A phenylalanine sits on a helix of this target, a nucleotidyltransferase domain from Actinomyces, with leucines and arginines for neighbors. Beside that helix lie strands and loops carrying several aspartates, so the site offers greasy surface and both kinds of charge. Every structure and binding effect here is a computed estimate, and none has been tested experimentally.

The target sequence: MTTSATAPSEPVLGPLGLRLRSHRDEVRAYLTGFHMSNVRVFGSTSRGSDRETSDIDLLVQADRAPSLFTLARAERGLQTLLGAPVDIVPDDAIRPDLREQILSEAVPL

The starting design, a 91-residue minibinder: MRKERIEKAKESLKAQGRSQDMLDYLDDLAESGDKEIYLNVREKDEKDALIFAKALRDNGQVPDDPDGITLEPRSPDSAYGPKRLRIKLLN

At the outset, the binder's second helix lies along the target's helix, with Met22 and Tyr25 against that phenylalanine, Phe69. The binder's Asp24, Asp28 and Asp34 pair with the target's Arg73 and Arg76, while its Arg74 and Arg84 reach the aspartates. Each design below makes one or more swaps in the binder, always starting from the best design so far.

Swapping Phe52 to Tyr is predicted to be inconsequential. This position, on the binder's third helix, rests against the target's Phe69 with either ring. Tyrosine keeps the aromatic surface and its hydroxyl finds no partner on the target, which may be why so little changes. Phe52 stays.

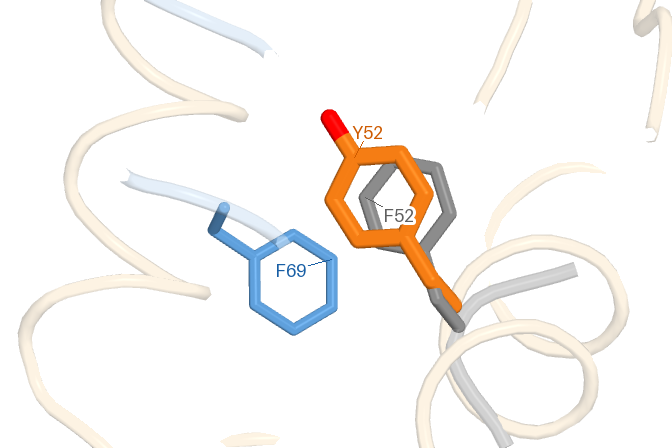
Phe52 to Tyr beside the target's Phe69, with the old side chain in gray, the new one in orange and target residues in blue. Throughout, dashed lines are the polar contacts of just the one model drawn; only those that persist from model to model count as bonds in the text.

With Asp34 to Lys and Asp45 to Gly, predicted affinity declines. The binder's loop residue Asp34 had a salt bridge to the target's Arg76, and lysine puts a like charge there that only grazes Arg76 and Thr80. On the third helix, glycine gives up most of the contact with the target's Leu68. Either loss could be responsible, and neither swap is kept.

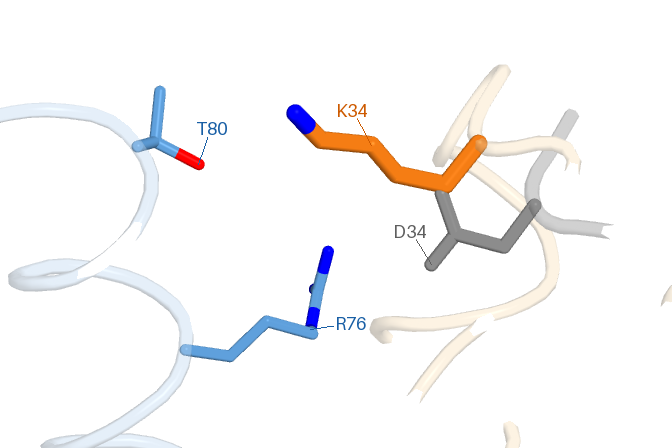
Asp34 to Lys, with the target's Arg76 and Thr80.

The binder bearing Asp24 to Tyr performs like the best design so far in the predictions. On the second helix, a salt bridge to the target's Arg73 gives way to a ring lying against the same arginine. The binder's Asp28 still pairs with Arg73, perhaps making the charge at 24 dispensable. The swap is set aside.

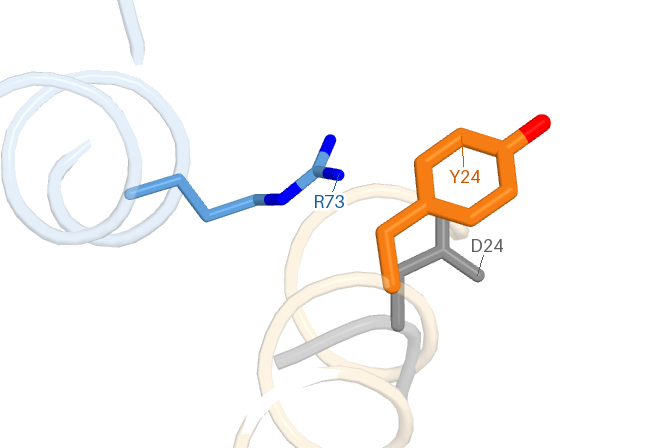
Asp24 to Tyr next to the target's Arg73.

For Asp48 to Arg with Ala49 to Ile, the binding outlook is likely negative. Both sit on the third helix, where they had only brushed the target's Phe69 and Leu68, respectively. Arginine makes little contact, while isoleucine settles against Leu68. Meanwhile the binder's Leu39 loses Leu68, and its Asp21 loses a hydrogen bond to the target's Thr70. The extra bulk may displace existing contacts, and the pair is dropped.

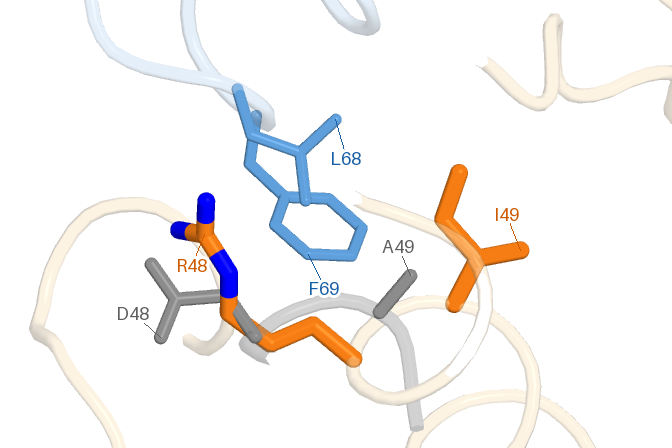
Asp48 to Arg and Ala49 to Ile, with the target's Leu68 and Phe69.

The computed verdict on Asp24 to Ala, Asp28 to Glu, Arg42 to Leu and Tyr80 to Asn is essentially unchanged binding. Ala24 touches the target's Arg73 without a salt bridge, while the longer Glu28 pairs with both Arg73 and Arg76. In the binder's loops, Leu42 loses the arginine's faint contacts, and position 80 moves from the target's Leu98 to Val89. The binder repositions, gaining backbone hydrogen bonds to the target's Arg95 but losing the bond from its Asn40 to Glu75. Gains and losses may cancel, and nothing carries forward.

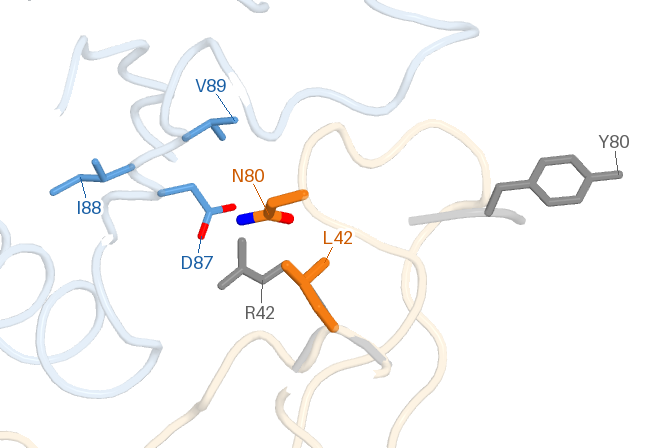
Tyr80 to Asn and Arg42 to Leu near the target's Asp87, Ile88 and Val89, with the old binder overlaid on the new pose.

Combining Met22 to Phe, Arg42 to Tyr, Asp45 to Glu and Arg74 to Met is predicted to be detrimental. Phe22 still meets the target's Phe69, and as the binder shifts, Tyr42 and Glu45 hydrogen-bond to the target backbone at Ala93 and Leu68. But the loop residue Arg74 had salt bridges to the target's Asp55, Asp57 and Asp87, and neutral methionine makes no lasting contact. That is a plausible culprit, though it isn't isolated. The design is discarded.

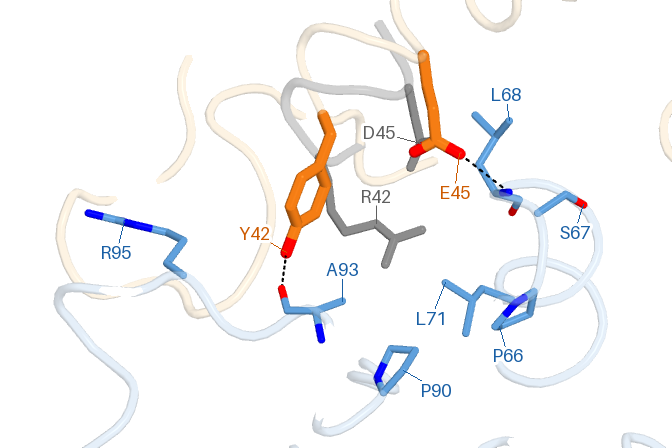
Arg42 to Tyr and Asp45 to Glu, with target residues including Pro66, Leu68, Ala93 and Arg95.

For Asp45 to Glu alone, predicted affinity improves. Glutamate lies against the target's Leu68 as aspartate did, with one more methylene to offer. The larger change is in how the binder sits: its Pro76 and Ser78 make backbone hydrogen bonds to the target's Arg95, and its Ala79 reaches the target's Phe42. In exchange, the binder's Asn40 lets go of Glu75 and its Arg74 of Asp57. The longer side chain may favor this new seating, and this becomes the best design so far.

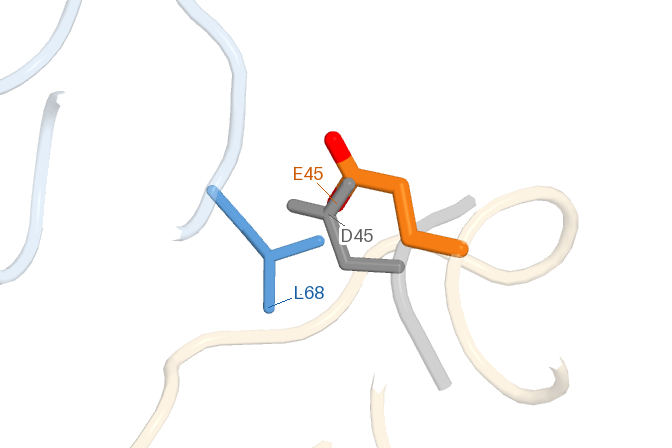
Asp45 to Glu beside the target's Leu68.

The binder bearing Ser78 to Ala and Tyr80 to Ser is predicted to outperform the best design so far. Loop position 78 holds the target's Arg95 through its backbone, which alanine can do too. Tyr80 had been lying against the target's Leu71, Val89, Pro90 and Ala93, whereas the small serine hydrogen-bonds to Asp87. The binder's Tyr38 also picks up the target's Gln79, Pro85 and Val86 backbone. A less bulky loop may let the binder's first strand settle closer, and both swaps are kept.

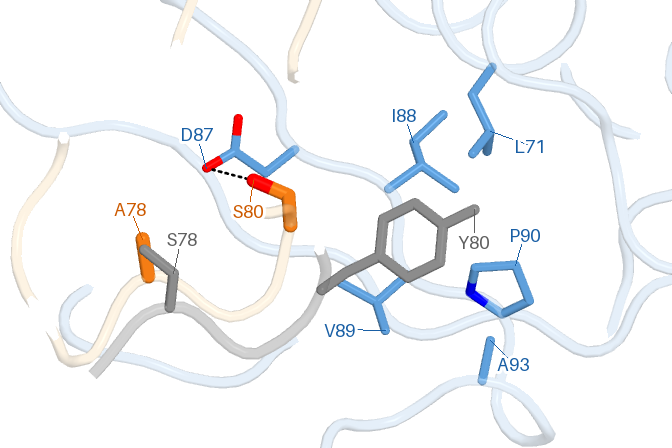
Tyr80 to Ser and Ser78 to Ala, with the target's Leu71, Asp87, Val89, Pro90 and Ala93.

The binding outlook for Thr70 to Val is likely neutral. This position is on the binder's second strand and has no lasting contact with the target before or after. Valine is close to threonine in shape, so there is probably little to disturb. Threonine remains.

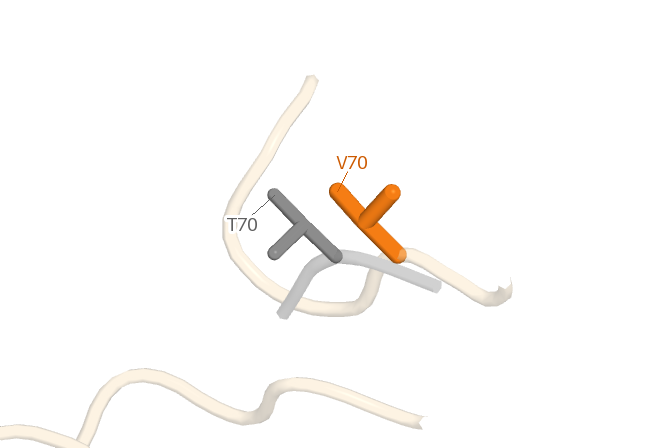
Thr70 to Val, with no target residue near enough to draw.

The computed verdict on Asp24 to Asn, Ala49 to Asn, Arg74 to Gln and Arg84 to Phe is sharply reduced binding. No reliable bound arrangement emerges, so only the old contacts can guide us. Asp24 touched the target's Arg73 and Ala49 skimmed Leu68, while the loop's Arg74 and the third strand's Arg84 each paired with the target's Asp55 and Asp87. Removing both positive charges from that acidic patch seems the likeliest cause. All four swaps are dropped.

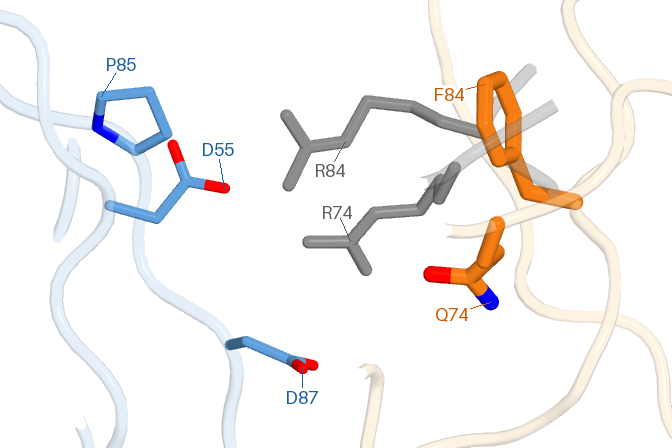
Arg74 to Gln and Arg84 to Phe, with the target's Asp55, Pro85 and Asp87.

Making Leu29 to Ile, Phe52 to Leu, Asp65 to Thr and Gly81 to Ala together is predicted to be beneficial. Position 29, on the second helix, still only grazes the target's Arg76, and loop positions 65 and 81 stay off the interface. Leu52 keeps the contact with the target's Phe69, which the binder's Tyr25 and Leu39 now join. Leu39 also regains Leu68, though the binder's Asn40 and Ser80 lose hydrogen bonds to Asp87. A smaller residue at 52 may let the greasy cluster close up, but the credit belongs to the group, which becomes the best design so far.

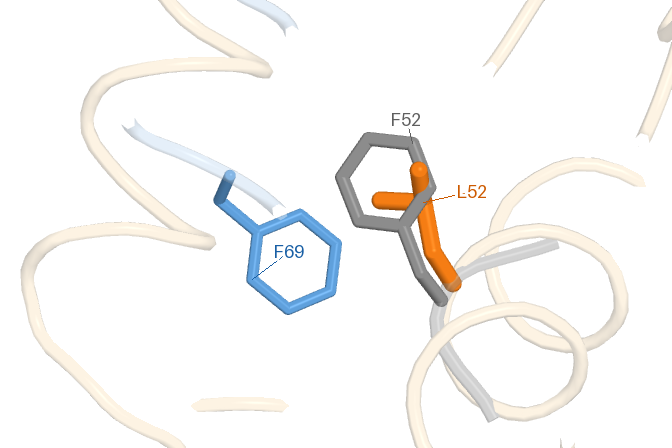
Phe52 to Leu against the target's Phe69.

With Ala78 back to Ser, predicted affinity holds steady. The hydrogen bond to the target's Arg95 comes from the backbone and survives with either residue. This suggests that Tyr80 to Ser was the more useful half of the earlier pair. Ala78 stays.

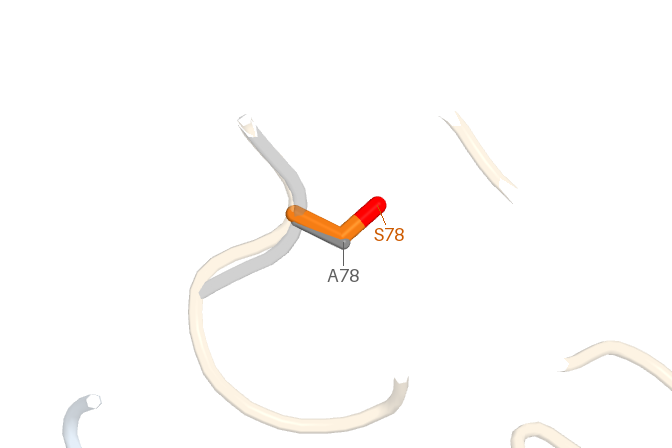
Ala78 to Ser, with no target residue within drawing range.

The binder bearing Asp21 to Lys, Tyr38 to His, Leu39 to Ile and Ala79 to Asp falls far below the best design so far in the predictions. On the second helix, Lys21 gives up hydrogen bonds to the target's Ser67 and Thr70. On the first strand, His38 loses the target's Gln79, Ile39 loses Phe69, and Asn40 releases the Val86 backbone. Asp79 still touches the target's Phe42 and Val89 but brings a negative charge close to Asp57 and Asp87. Repulsion probably compounds the lost contacts, and none of these swaps is kept.

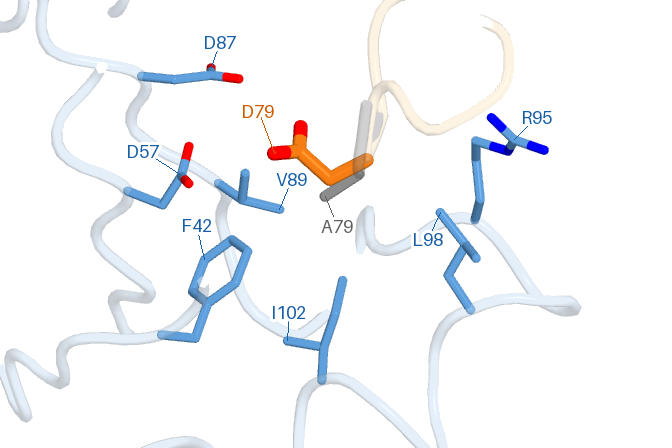
Ala79 to Asp among target residues including Phe42, Asp57, Asp87, Val89 and Arg95.

For Asp24 to Glu, the binding outlook is likely neutral. Aspartate now merely touches the target's Arg73, and the longer glutamate restores a salt bridge. As the tyrosine swap suggested, a charge pair here seems to add little, so Asp24 remains.

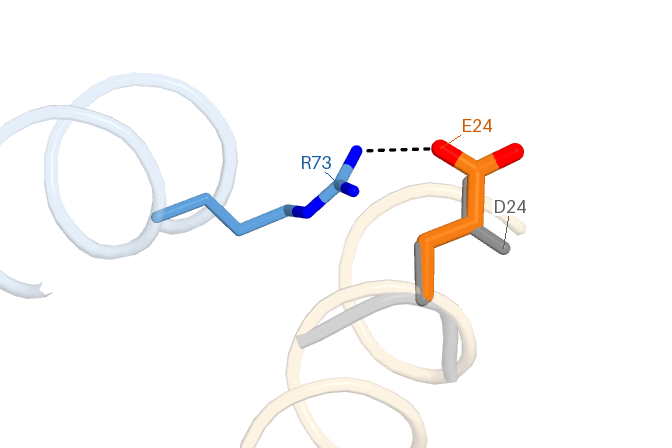
Asp24 to Glu with the target's Arg73.

The computed verdict on Asn40 to Thr is reduced binding. From the first strand, asparagine hydrogen-bonds to the target's Glu75 and the backbone of Val86. Threonine makes neither bond, probably because it lacks the amide and its reach. The loss spreads, as the binder's Tyr38, Leu39 and Arg74 part from the target's Gln79, Ala72 and Asp55, respectively. Asn40 stays.

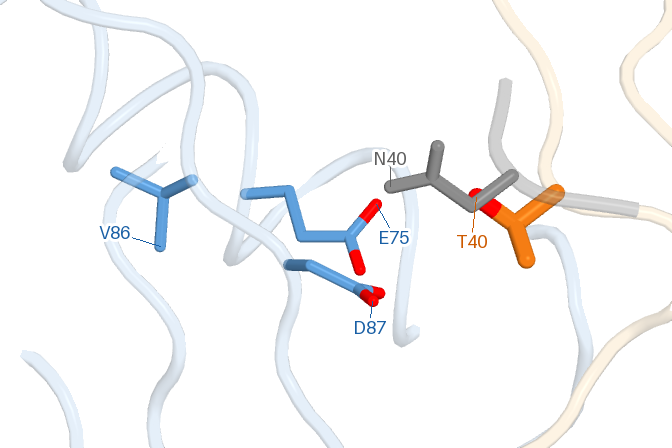
Asn40 to Thr near the target's Glu75, Val86 and Asp87.

Trimming Met22 to Ala is predicted to be inconsequential. Even alanine touches the target's Phe69 from this spot on the second helix, so the rest of the methionine apparently contributes little. The swap is not adopted.

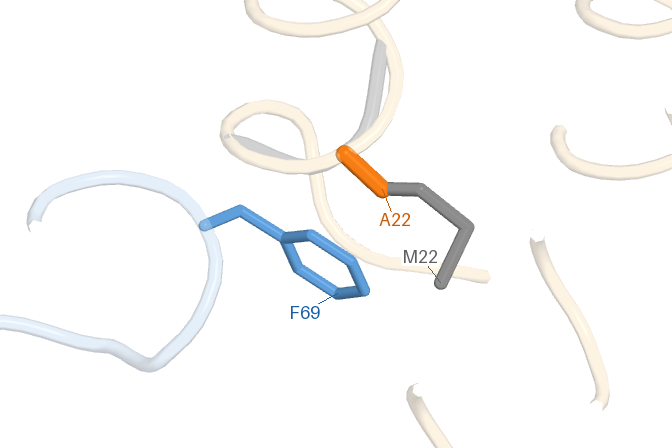
Met22 to Ala beside the target's Phe69.

For the Leu39 to Met variant, predicted affinity stays about level. Methionine covers the same target residues, Leu68, Phe69 and Ala72, and the binder's Tyr38 adds a contact with Glu75. A flexible hydrophobic chain seems to fill this space as well as leucine, which is retained.

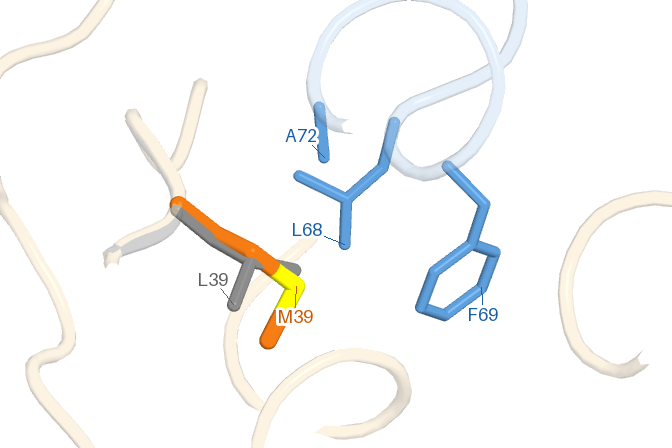
Leu39 to Met with the target's Leu68, Phe69 and Ala72.

The binder bearing Leu52 to Gln is predicted to underperform the best design so far by a wide margin. Glutamine still reaches the target's Phe69, but it places a polar amide where phenylalanine, tyrosine and leucine all offered hydrophobic surface. The binder's first strand loses its hold on the target's Ala72, Gln79 and Val86, and new contacts with Arg73 and Arg76 don't compensate. Position 52 may support the binder's own packing as well as the interface. Leucine stays.

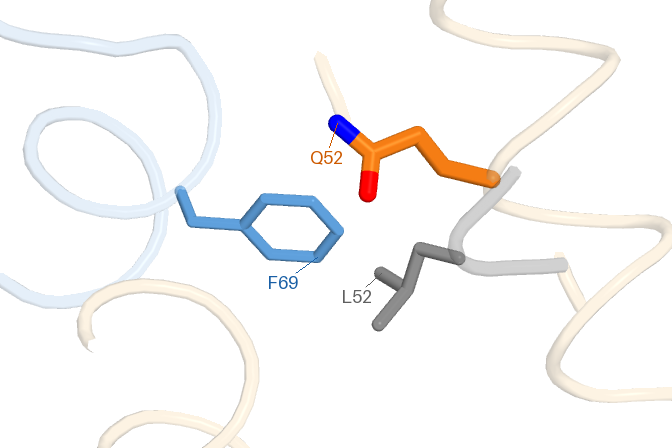
Leu52 to Gln at the target's Phe69, with the old binder superimposed on the new pose.

For Tyr38 to Lys with Ala79 to Tyr, the binding outlook is likely negative. Lysine loses the contact with the target's Gln79. Tyr79 keeps the backbone bond to the target's Arg95 and the contact with Phe42, but trades Val89 for Asp57 and Ile102. The binder's Leu39 slips off Phe69 and Ala72, and its Asn40 off Glu75. Losing one ring or accommodating the other could loosen the strand, and neither swap is kept.

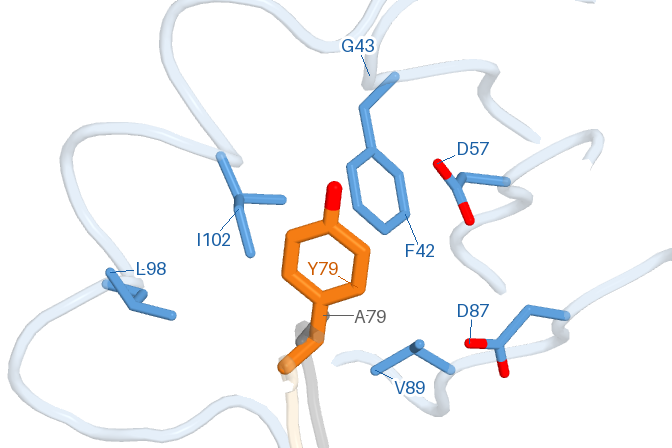
Ala79 to Tyr among target residues including Phe42, Asp57, Val89 and Ile102.

The best design overall carries Leu29 to Ile, Asp45 to Glu, Phe52 to Leu, Asp65 to Thr, Ser78 to Ala, Tyr80 to Ser and Gly81 to Ala. It is predicted to bind far better than the start, with a confidently modeled interface.

Its sequence: MRKERIEKAKESLKAQGRSQDMLDYLDDIAESGDKEIYLNVREKEEKDALILAKALRDNGQVPDTPDGITLEPRSPDAASAPKRLRIKLLN

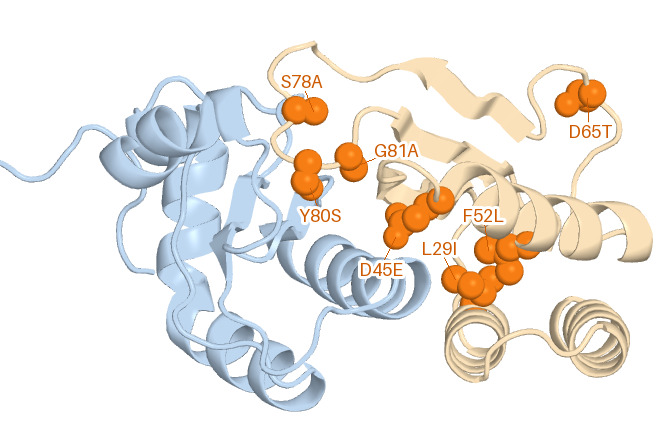
The final complex, with the target in pale blue, the binder in pale orange and side chains that differ from the start as orange spheres.

The predictions favor a hydrophobic cluster around the target's Leu68, Phe69 and Ala72, built from the binder's Tyr25, leucine or methionine at 39, and a greasy residue such as leucine at 52. Beside it they prefer glutamate to aspartate at 45, and asparagine to threonine at 40, where the amide reaches the target's Glu75 and Val86 backbone. Binder positions 22, 24 and 78 are more forgiving.

Evidence from grouped swaps is less certain, but it favors matching the target's charges: arginines at binder positions 74 and 84 for Asp55 and Asp87, and acids at 28 and 34 for Arg73 and Arg76. It also supports keeping Asp21 for the target's Ser67 and Thr70, Tyr38 for Gln79, and small residues at 79 and 80, in the loop whose backbone holds the target's Arg95. The clearest things to avoid are glutamine at 52 and losing the amide at 40. Stripping the binder's arginines at 74 and 84, crowding 48 and 49, and putting an acid or a large ring at 79 all look risky too.